# Mutations in a minibinder against an FeS cluster biogenesis protein

A glutamate, flanked on its strand by phenylalanine and leucine, marked the binding site on the target, an FeS cluster biogenesis domain-containing protein from Micrococcales. All structures and binding effects described here were computed, and none was measured in a laboratory.

Target sequence: MLTLTENASTAVRDLTSRAGLPDSGGLRIAESEQQLGSFELALVPEAVPGDEVIDSSGATVFVSQQTSTLLSDLTLDADPSATGSPGFTLAPQQG

Starting binder, 82 residues: SLRKYSPKEFGKNGKKWEELVKLLREIGLSAVIFLKEDGTLLLEIYNKKGNPIRMYLFRASEKNLKFMIEDAFKYYEKEKNQ

Structure prediction before any mutation:
């Protein structure tokens, strides 16, 4: 199962709050159809039917069903910059 | 750390990238591409408030830069029709 660092959970909560999304919203992650190992991340108002839903410290993340297995060994991290960029990273779960 | 992708690094994709940025601005959005130290391209699209609302994580290559820009164009096409 995809895991989130504390930085990622904070970034996701911050982004969803600032975007004014409904309580059903969150960050959706899906693998690119054109390039394996590449990902699209989007703030969405609700899950797509069949999405895996991950709650981590109040952060809601949706993973497309096709992507779920690929992310199961990965961790979402964030490296926020002064410009407000969350600087998301997907990396192996080895700590 | 993140480094902004320079205009020269876009190569054949530069014209298309400039077009995308211009089109996004017309609907109140902006975009930047960064290169991460691990060799990942990070494209971020921001709303008027400066909040990132859509992001792409692709391995750095000229082909993947092309695909990433194309995916962002698809998002623009969807957004302009709303």
């Amino acid at each position: 199962m995809l895991t989130l660092t504390e930085n990622a959970s904070t970034a996701v909560r911050d982004l969803t709050s600032r975007a004014g999304l409904p309580d059903s919203g969150g960050l959706r992650i899906a693998e690119s159809e054109q390039q394996l190992g590449s990902f699209e991340l989007a703030l969405v108002p609700e899950a797509v039917p069949g999405d895996e839903v991950i709650d981590s410290s109040g952060a809601t993340v949706f993973v497309s069903q096709q992507t779920s297995t690929l992310l199961s060994d990965l961790t979402l991290d964030a490296d926020p910059s002064a410009t407000g960029s969350p600087g998301f990273t997907l990396a192996p779960q080895q700590g | 750390s993140l480094r902004k992708y320079s205009p020269k690094e876009f190569g054949k994709n530069g014209k298309k990238w400039e077009e995308l940025v211009k089109l996004l601005r017309e609907i109140g959005l902006s975009a930047v591409i960064f290169l991460k130290e691990d060799g990942t391209l990070l494209l971020e699209i921001y709303n008027k408030k400066g909040n990132p609302i859509r992001m792409y994580l692709f391995r750095a290559s000229e082909k993947n830069l092309k695909f990433m820009i194309e995916d962002a164009f698809k998002y623009y096409e969807k957004e302009k029709n709303q």

The binder's fourth strand paired with target residues F39 to L43, which included that glutamate, E40. Each mutant of the binder was compared with the parent, the best design up to that point.

## M55R/K74M

Carrying M55R/K74M, the modelled complex appeared far less stable than the parent's. Binder M55, on the fourth strand, had paired with the backbone of target L41 and rested against L41 and F88, while helical K74 only grazed target Q34. The mutant could not be placed reliably. A charge against that hydrophobic patch was a plausible cause, although M55R was not tested alone.

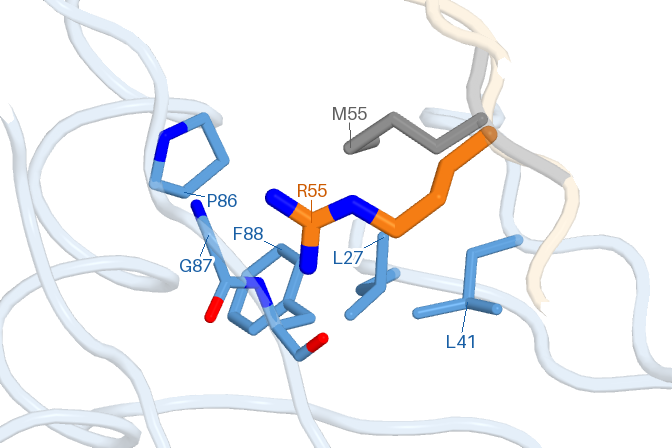
M55R overlaid on the parent's pose near target L41 and F88, with the old side chain gray, the new one orange and target residues blue. In every panel, a dashed line is a polar contact in that particular model; a bond that most other predictions lack is treated as absent in the text.

## L42Q/E44L/F58M

The predicted verdict on L42Q/E44L/F58M was greatly reduced binding. On the binder's third strand, L42 had brushed target G87 and E44 had hydrogen-bonded to target S85. Binder F58 had lain against target S32, Q35 and S38. No dependable pose emerged. Leucine could not supply the side-chain hydrogen bond, but any of the mutations might have contributed.

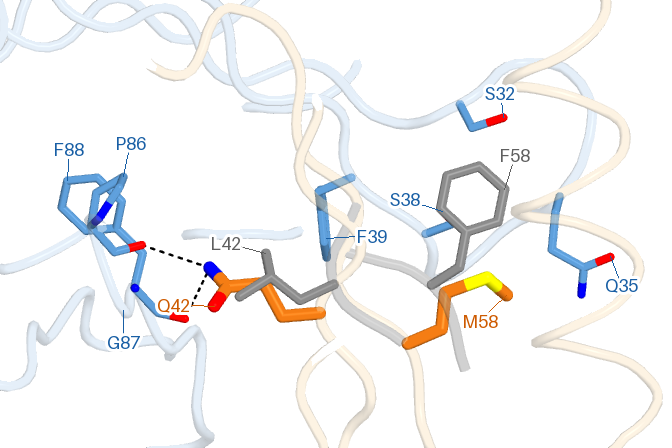
F58M and L42Q with target S32, Q35, S38 and G87.

## E44Y/N64Q

E44Y/N64Q was expected to lower affinity sharply. Binder E44 had bonded to target S85, and N64, on the second helix, had touched target Q35. The mutant's position was uncertain. Both replacements were larger and may have fitted these target loops poorly.

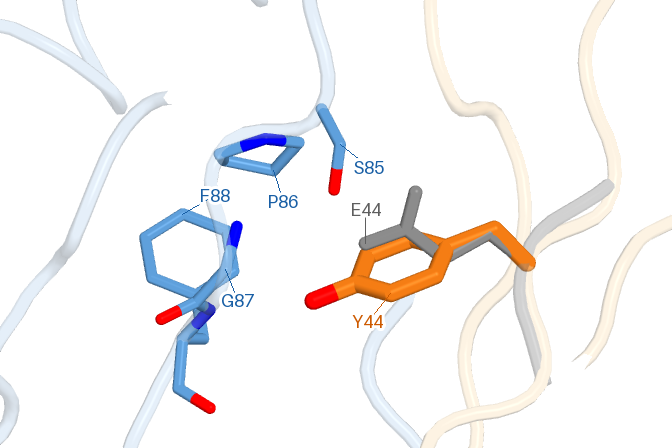
E44Y overlaid on the parent's pose beside target S85 and P86.

## Y56R/L57M

With Y56R/L57M, the computed complex looked much less stable. Binder Y56 had leaned on target E40, while L57 paired with the backbone of target F39 and contacted L41, F88 and L90. Arginine might in principle have paired with E40, but no trustworthy pose was found to show whether it did.

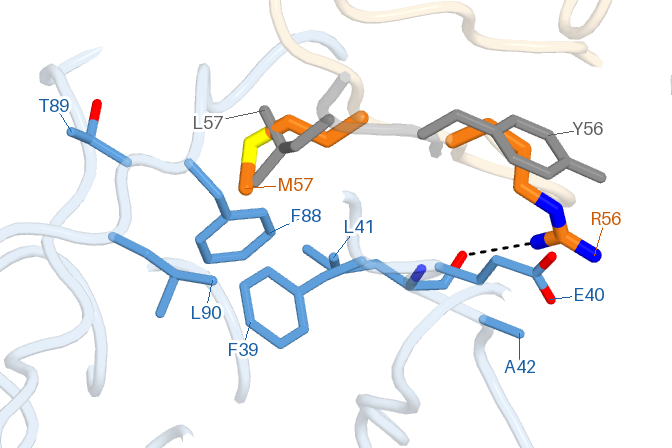
Y56R and L57M with target F39, E40, L41, F88 and L90.

## K36R/K74S

For K36R/K74S, the prediction was much weaker binding. Binder K36, on the second strand, had hydrogen-bonded to target T89 and the backbone of F88, whereas K74 was peripheral. Arginine kept the charge, yet the binder had no clear placement. The broader guanidinium group may have been hard to accommodate.

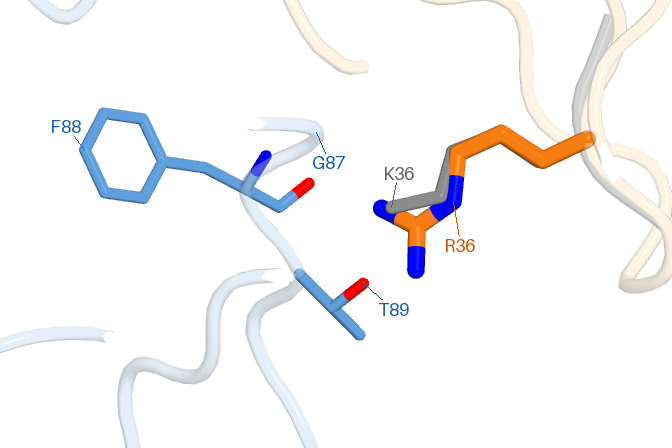
K36R overlaid on the parent's pose near target F88 and T89.

## N51D/I53A/L57M

N51D/I53A/L57M was predicted to cost a great deal of affinity. Binder loop residue N51 had hydrogen-bonded to target R18, and I53 and L57 had paired with the backbones of target L43 and F39. The pose became unreliable, even though aspartate offered R18 a complementary charge. Alanine favors strands less than isoleucine and may have loosened the pairing, while L57M again appeared only alongside other changes.

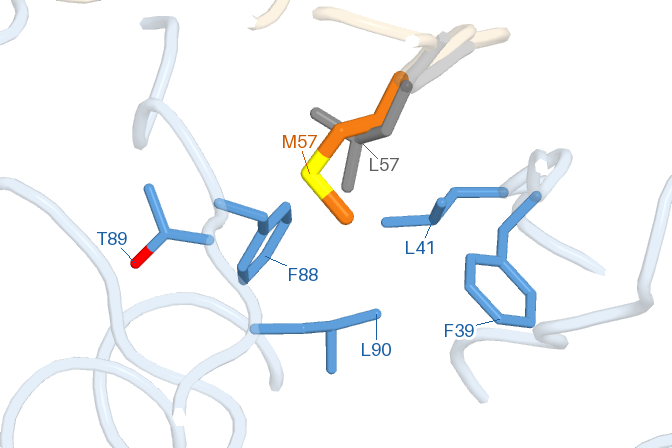
L57M with target F39, L41, F88 and L90.

## E44L/E70W

The modelled complex carrying E44L/E70W was far less stable than the parent's. Binder E70, on the second helix, had made only glancing contact with target Q34, and E44 had bonded to target S85. No convincing pose resulted. This repeat of E44L suggested a need for polarity near S85, though the bulky tryptophan could also have been responsible.

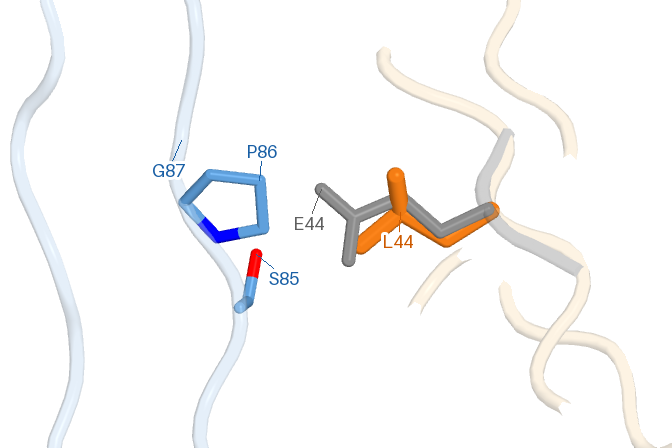
E44L overlaid on the parent's pose beside target S85, P86 and G87.

## E44K/F58L/F67M

The computed verdict on E44K/F58L/F67M was severely reduced binding. The mutations reversed the charge facing target S85 and removed the binder's aromatic rings from target S32, Q35 and S38 (F58) and Q34 (F67). Without a reliable pose, these effects could not be separated.

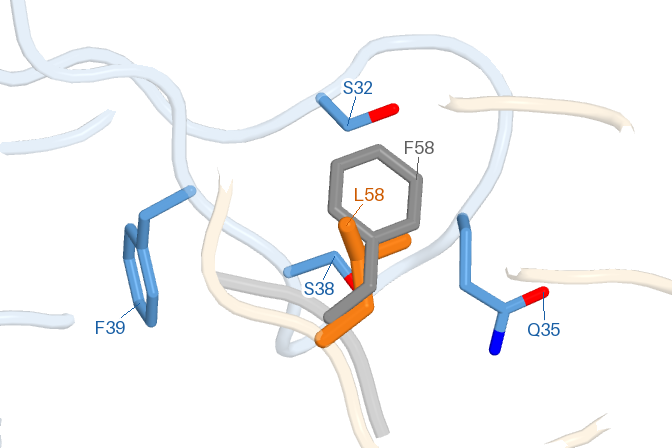
F58L overlaid on the parent's pose near target S32, Q35 and S38.

## Y46K/L57V

Y46K/L57V was expected to weaken affinity greatly. Binder Y46, on the third strand, had only skimmed target S85, whereas L57 had reached target L41, F88 and L90. The mutant found no well-defined position. Valine suits a strand but may have been too short to cover this patch.

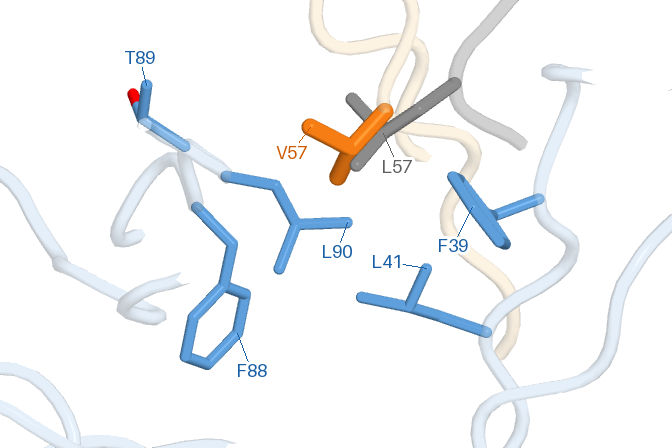
L57V with target L41, F88 and L90.

## K36N/F67L

Carrying K36N/F67L, the modelled complex appeared more stable, and this mutant became the parent. Binder N36 gave up the lysine's hydrogen bonds and only brushed target F88 and T89. On the second helix, L67 contacted target Q35 as well as Q34. Binder L2 and L42 settled against target G87, and L57 against T89. The smaller side chains may have allowed a closer fit, although neither could be credited alone.

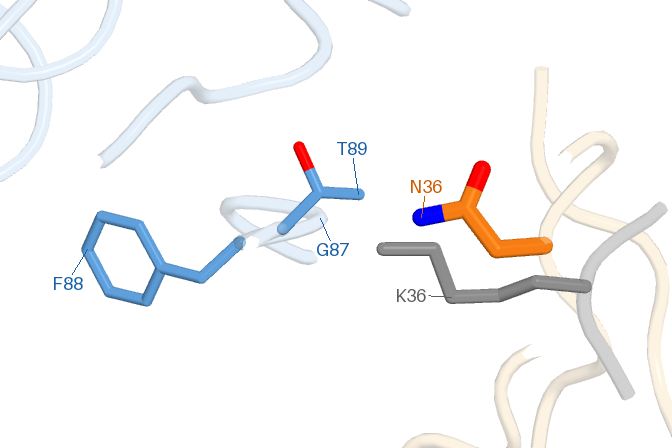
K36N with target G87, F88 and T89.

## E37D/E44D

The predicted verdict on E37D/E44D was improved binding, and both mutations were carried forward. Binder loop position 37 made no lasting target contact before or after. D44 kept the hydrogen bond to target S85 but lost the glutamate's wider contact with S85 and P86. Elsewhere, binder S1 gained a backbone hydrogen bond to target D79, and binder D71 no longer sat close to the like-charged target E40. These indirect changes may have accounted for the gain.

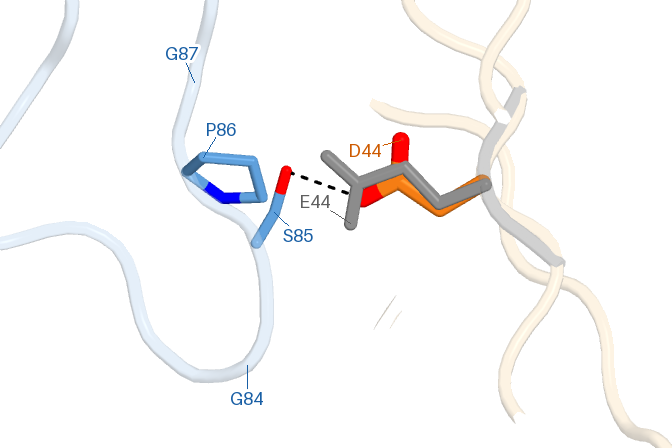
E44D with target G84, S85 and P86.

## L2E/N51R

L2E/N51R was expected to reduce affinity steeply. Binder L2, on the first strand, had nestled against target A82 and G87, and N51 had bonded to the backbone of target R18. The mutant lacked a credible pose. Either repulsion from R18 or a carboxylate on the small hydrophobic contact could have explained this.

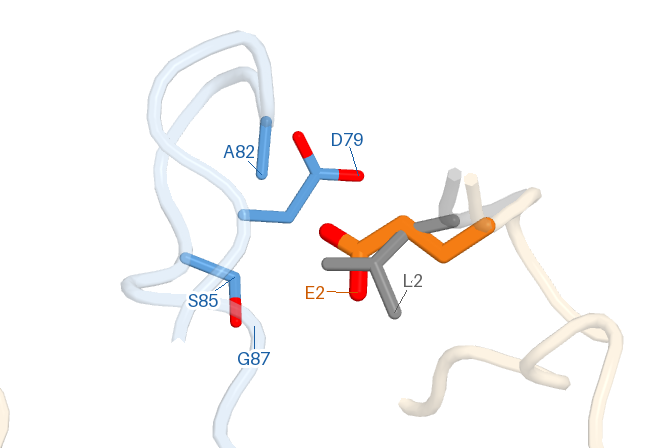
L2E overlaid on the parent's pose near target D79, A82 and G87.

## Y5I/V32E/D44T

With Y5I/V32E/D44T, the computed complex looked more stable, and this mutant became the parent. Binder positions 5 and 32 had no persistent target contact in either form. T44 preserved the hydrogen bond to target S85 and also fitted against it, plausibly because threonine combines a hydroxyl with a methyl group. Binder L2 gained contact with target S85 and binder D38 with T89, while N64 left target Q35. The contribution of D44T was not isolated.

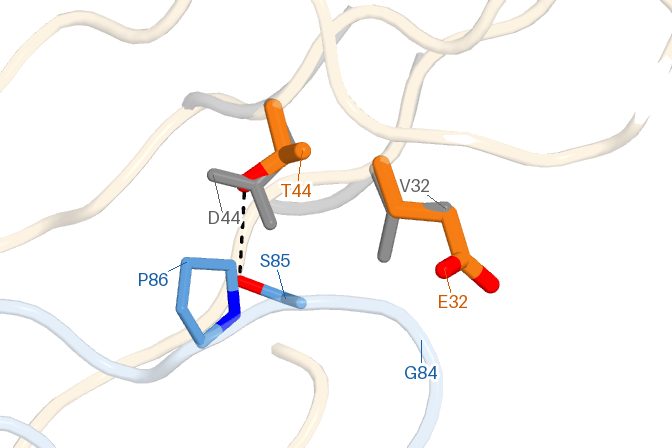
D44T and V32E with target G84, S85 and P86.

## Y56M/F58Y

For Y56M/F58Y, the prediction was greatly reduced binding. Binder Y56 had rested on target E40, but methionine only grazed F39 and E40. Y58 retained contact with target S32, Q35 and S38 and added a hydrogen bond to S32. Binder L2 lost its contact with target S85, and L67 its backbone bond to target Q34. These losses apparently outweighed the new bond.

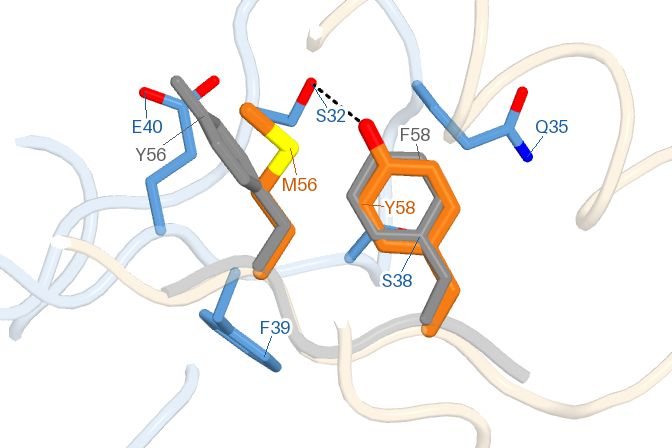
F58Y and Y56M with target S32, Q35, S38 and E40.

## Y46M/L57E

Y46M/L57E was predicted to lower affinity drastically. In the parent, binder Y46 lay against target G84, and L57 paired with target F39 while contacting T89 and L90. No reliable pose remained. A carboxylate probably suited this largely nonpolar spot poorly, although Y46M could have shared the blame.

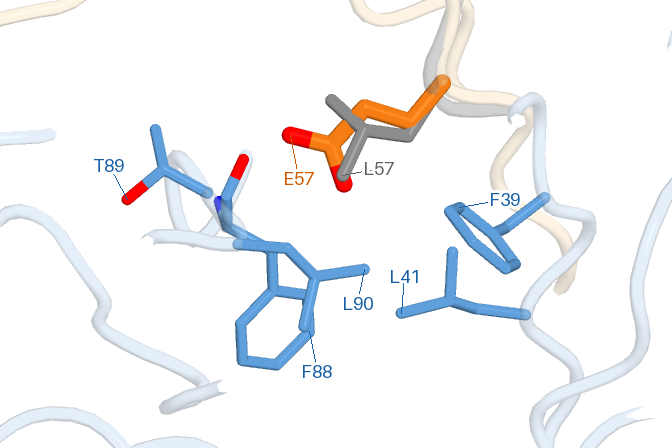
L57E overlaid on the parent's pose near target F39, T89 and L90.

## R54A/D71N

Carrying R54A/D71N, the modelled complex appeared far less stable. Binder R54, on the fourth strand, had formed a salt bridge with target E40, whereas alanine merely brushed target L41. On the second helix, D71 had hydrogen-bonded to target S32 and Q34, but asparagine kept only the bond to Q34. Binder L67 also lost its backbone bond to Q34. Both mutations thus removed polar contacts, and both may have mattered.

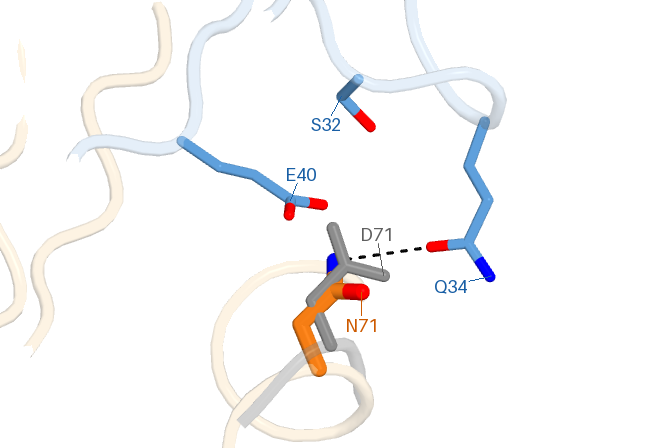
D71N with target S32, Q34 and E40.

## R54E/F58L

The computed verdict on R54E/F58L was much weaker binding. Binder E54 replaced the salt bridge with a like charge against target E40. L58 touched target G37 and S38 but no longer S32 or Q35. Binder L57 gained contact with target F88, while S1, L2 and D38 lost interactions with target D79, S85 and T89, respectively. Together with R54A, this pointed to a role for the salt bridge, though each came with a second mutation.

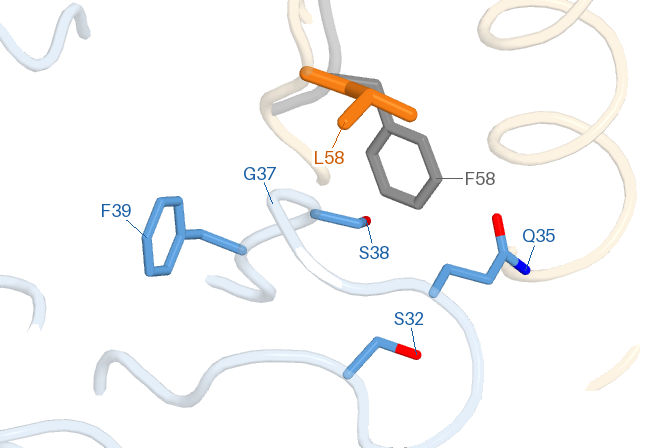
F58L with target S32, Q35, G37 and S38.

## The best design and what the predictions favored

The best design carried Y5I/V32E/K36N/E37D/E44T/F67L and was predicted to bind far better than the starting binder, with a confidently modelled interface.

Final sequence: SLRKISPKEFGKNGKKWEELVKLLREIGLSAEIFLNDDGTLLLTIYNKKGNPIRMYLFRASEKNLKLMIEDAFKYYEKEKNQ

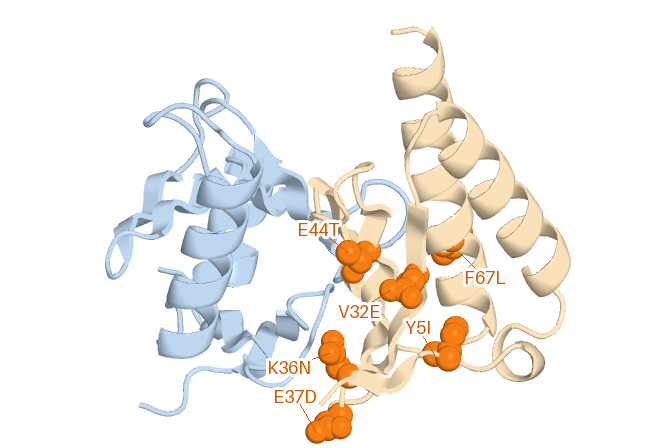
The final complex, with the target pale blue, the binder pale orange and side chains that differ from the start as orange spheres.

The predictions favored an intact fourth strand, with binder I53, M55 and L57 pairing with the backbones of target L43, L41 and F39. Methionine at 55 and leucine at 57 suited the hydrophobic surface formed by target L41, F88 and L90. Target E40 was best met by the positive charge of binder R54 and the ring of Y56.

Around that strand, they favored a short hydrogen-bonding side chain at binder position 44, such as threonine or aspartate, facing target S85. Asparagine at 36 bonded to the backbone of target F88 in the final model. Binder L2 covered target A82, S85 and G87, and N51 and P52 met target R18 and L15. The target loop from S32 to S38 was served by an aromatic ring at binder position 58, leucine at 67 and aspartate at 71.

The predictions disfavored charges at binder positions 2, 55 and 57, loss of the positive charge at 54, leucine, tyrosine or lysine at 44, and arginine at 36 or 51. Every mutant that altered the fourth strand fared far worse. Because all mutants combined several changes, these preferences for single positions remained inferences.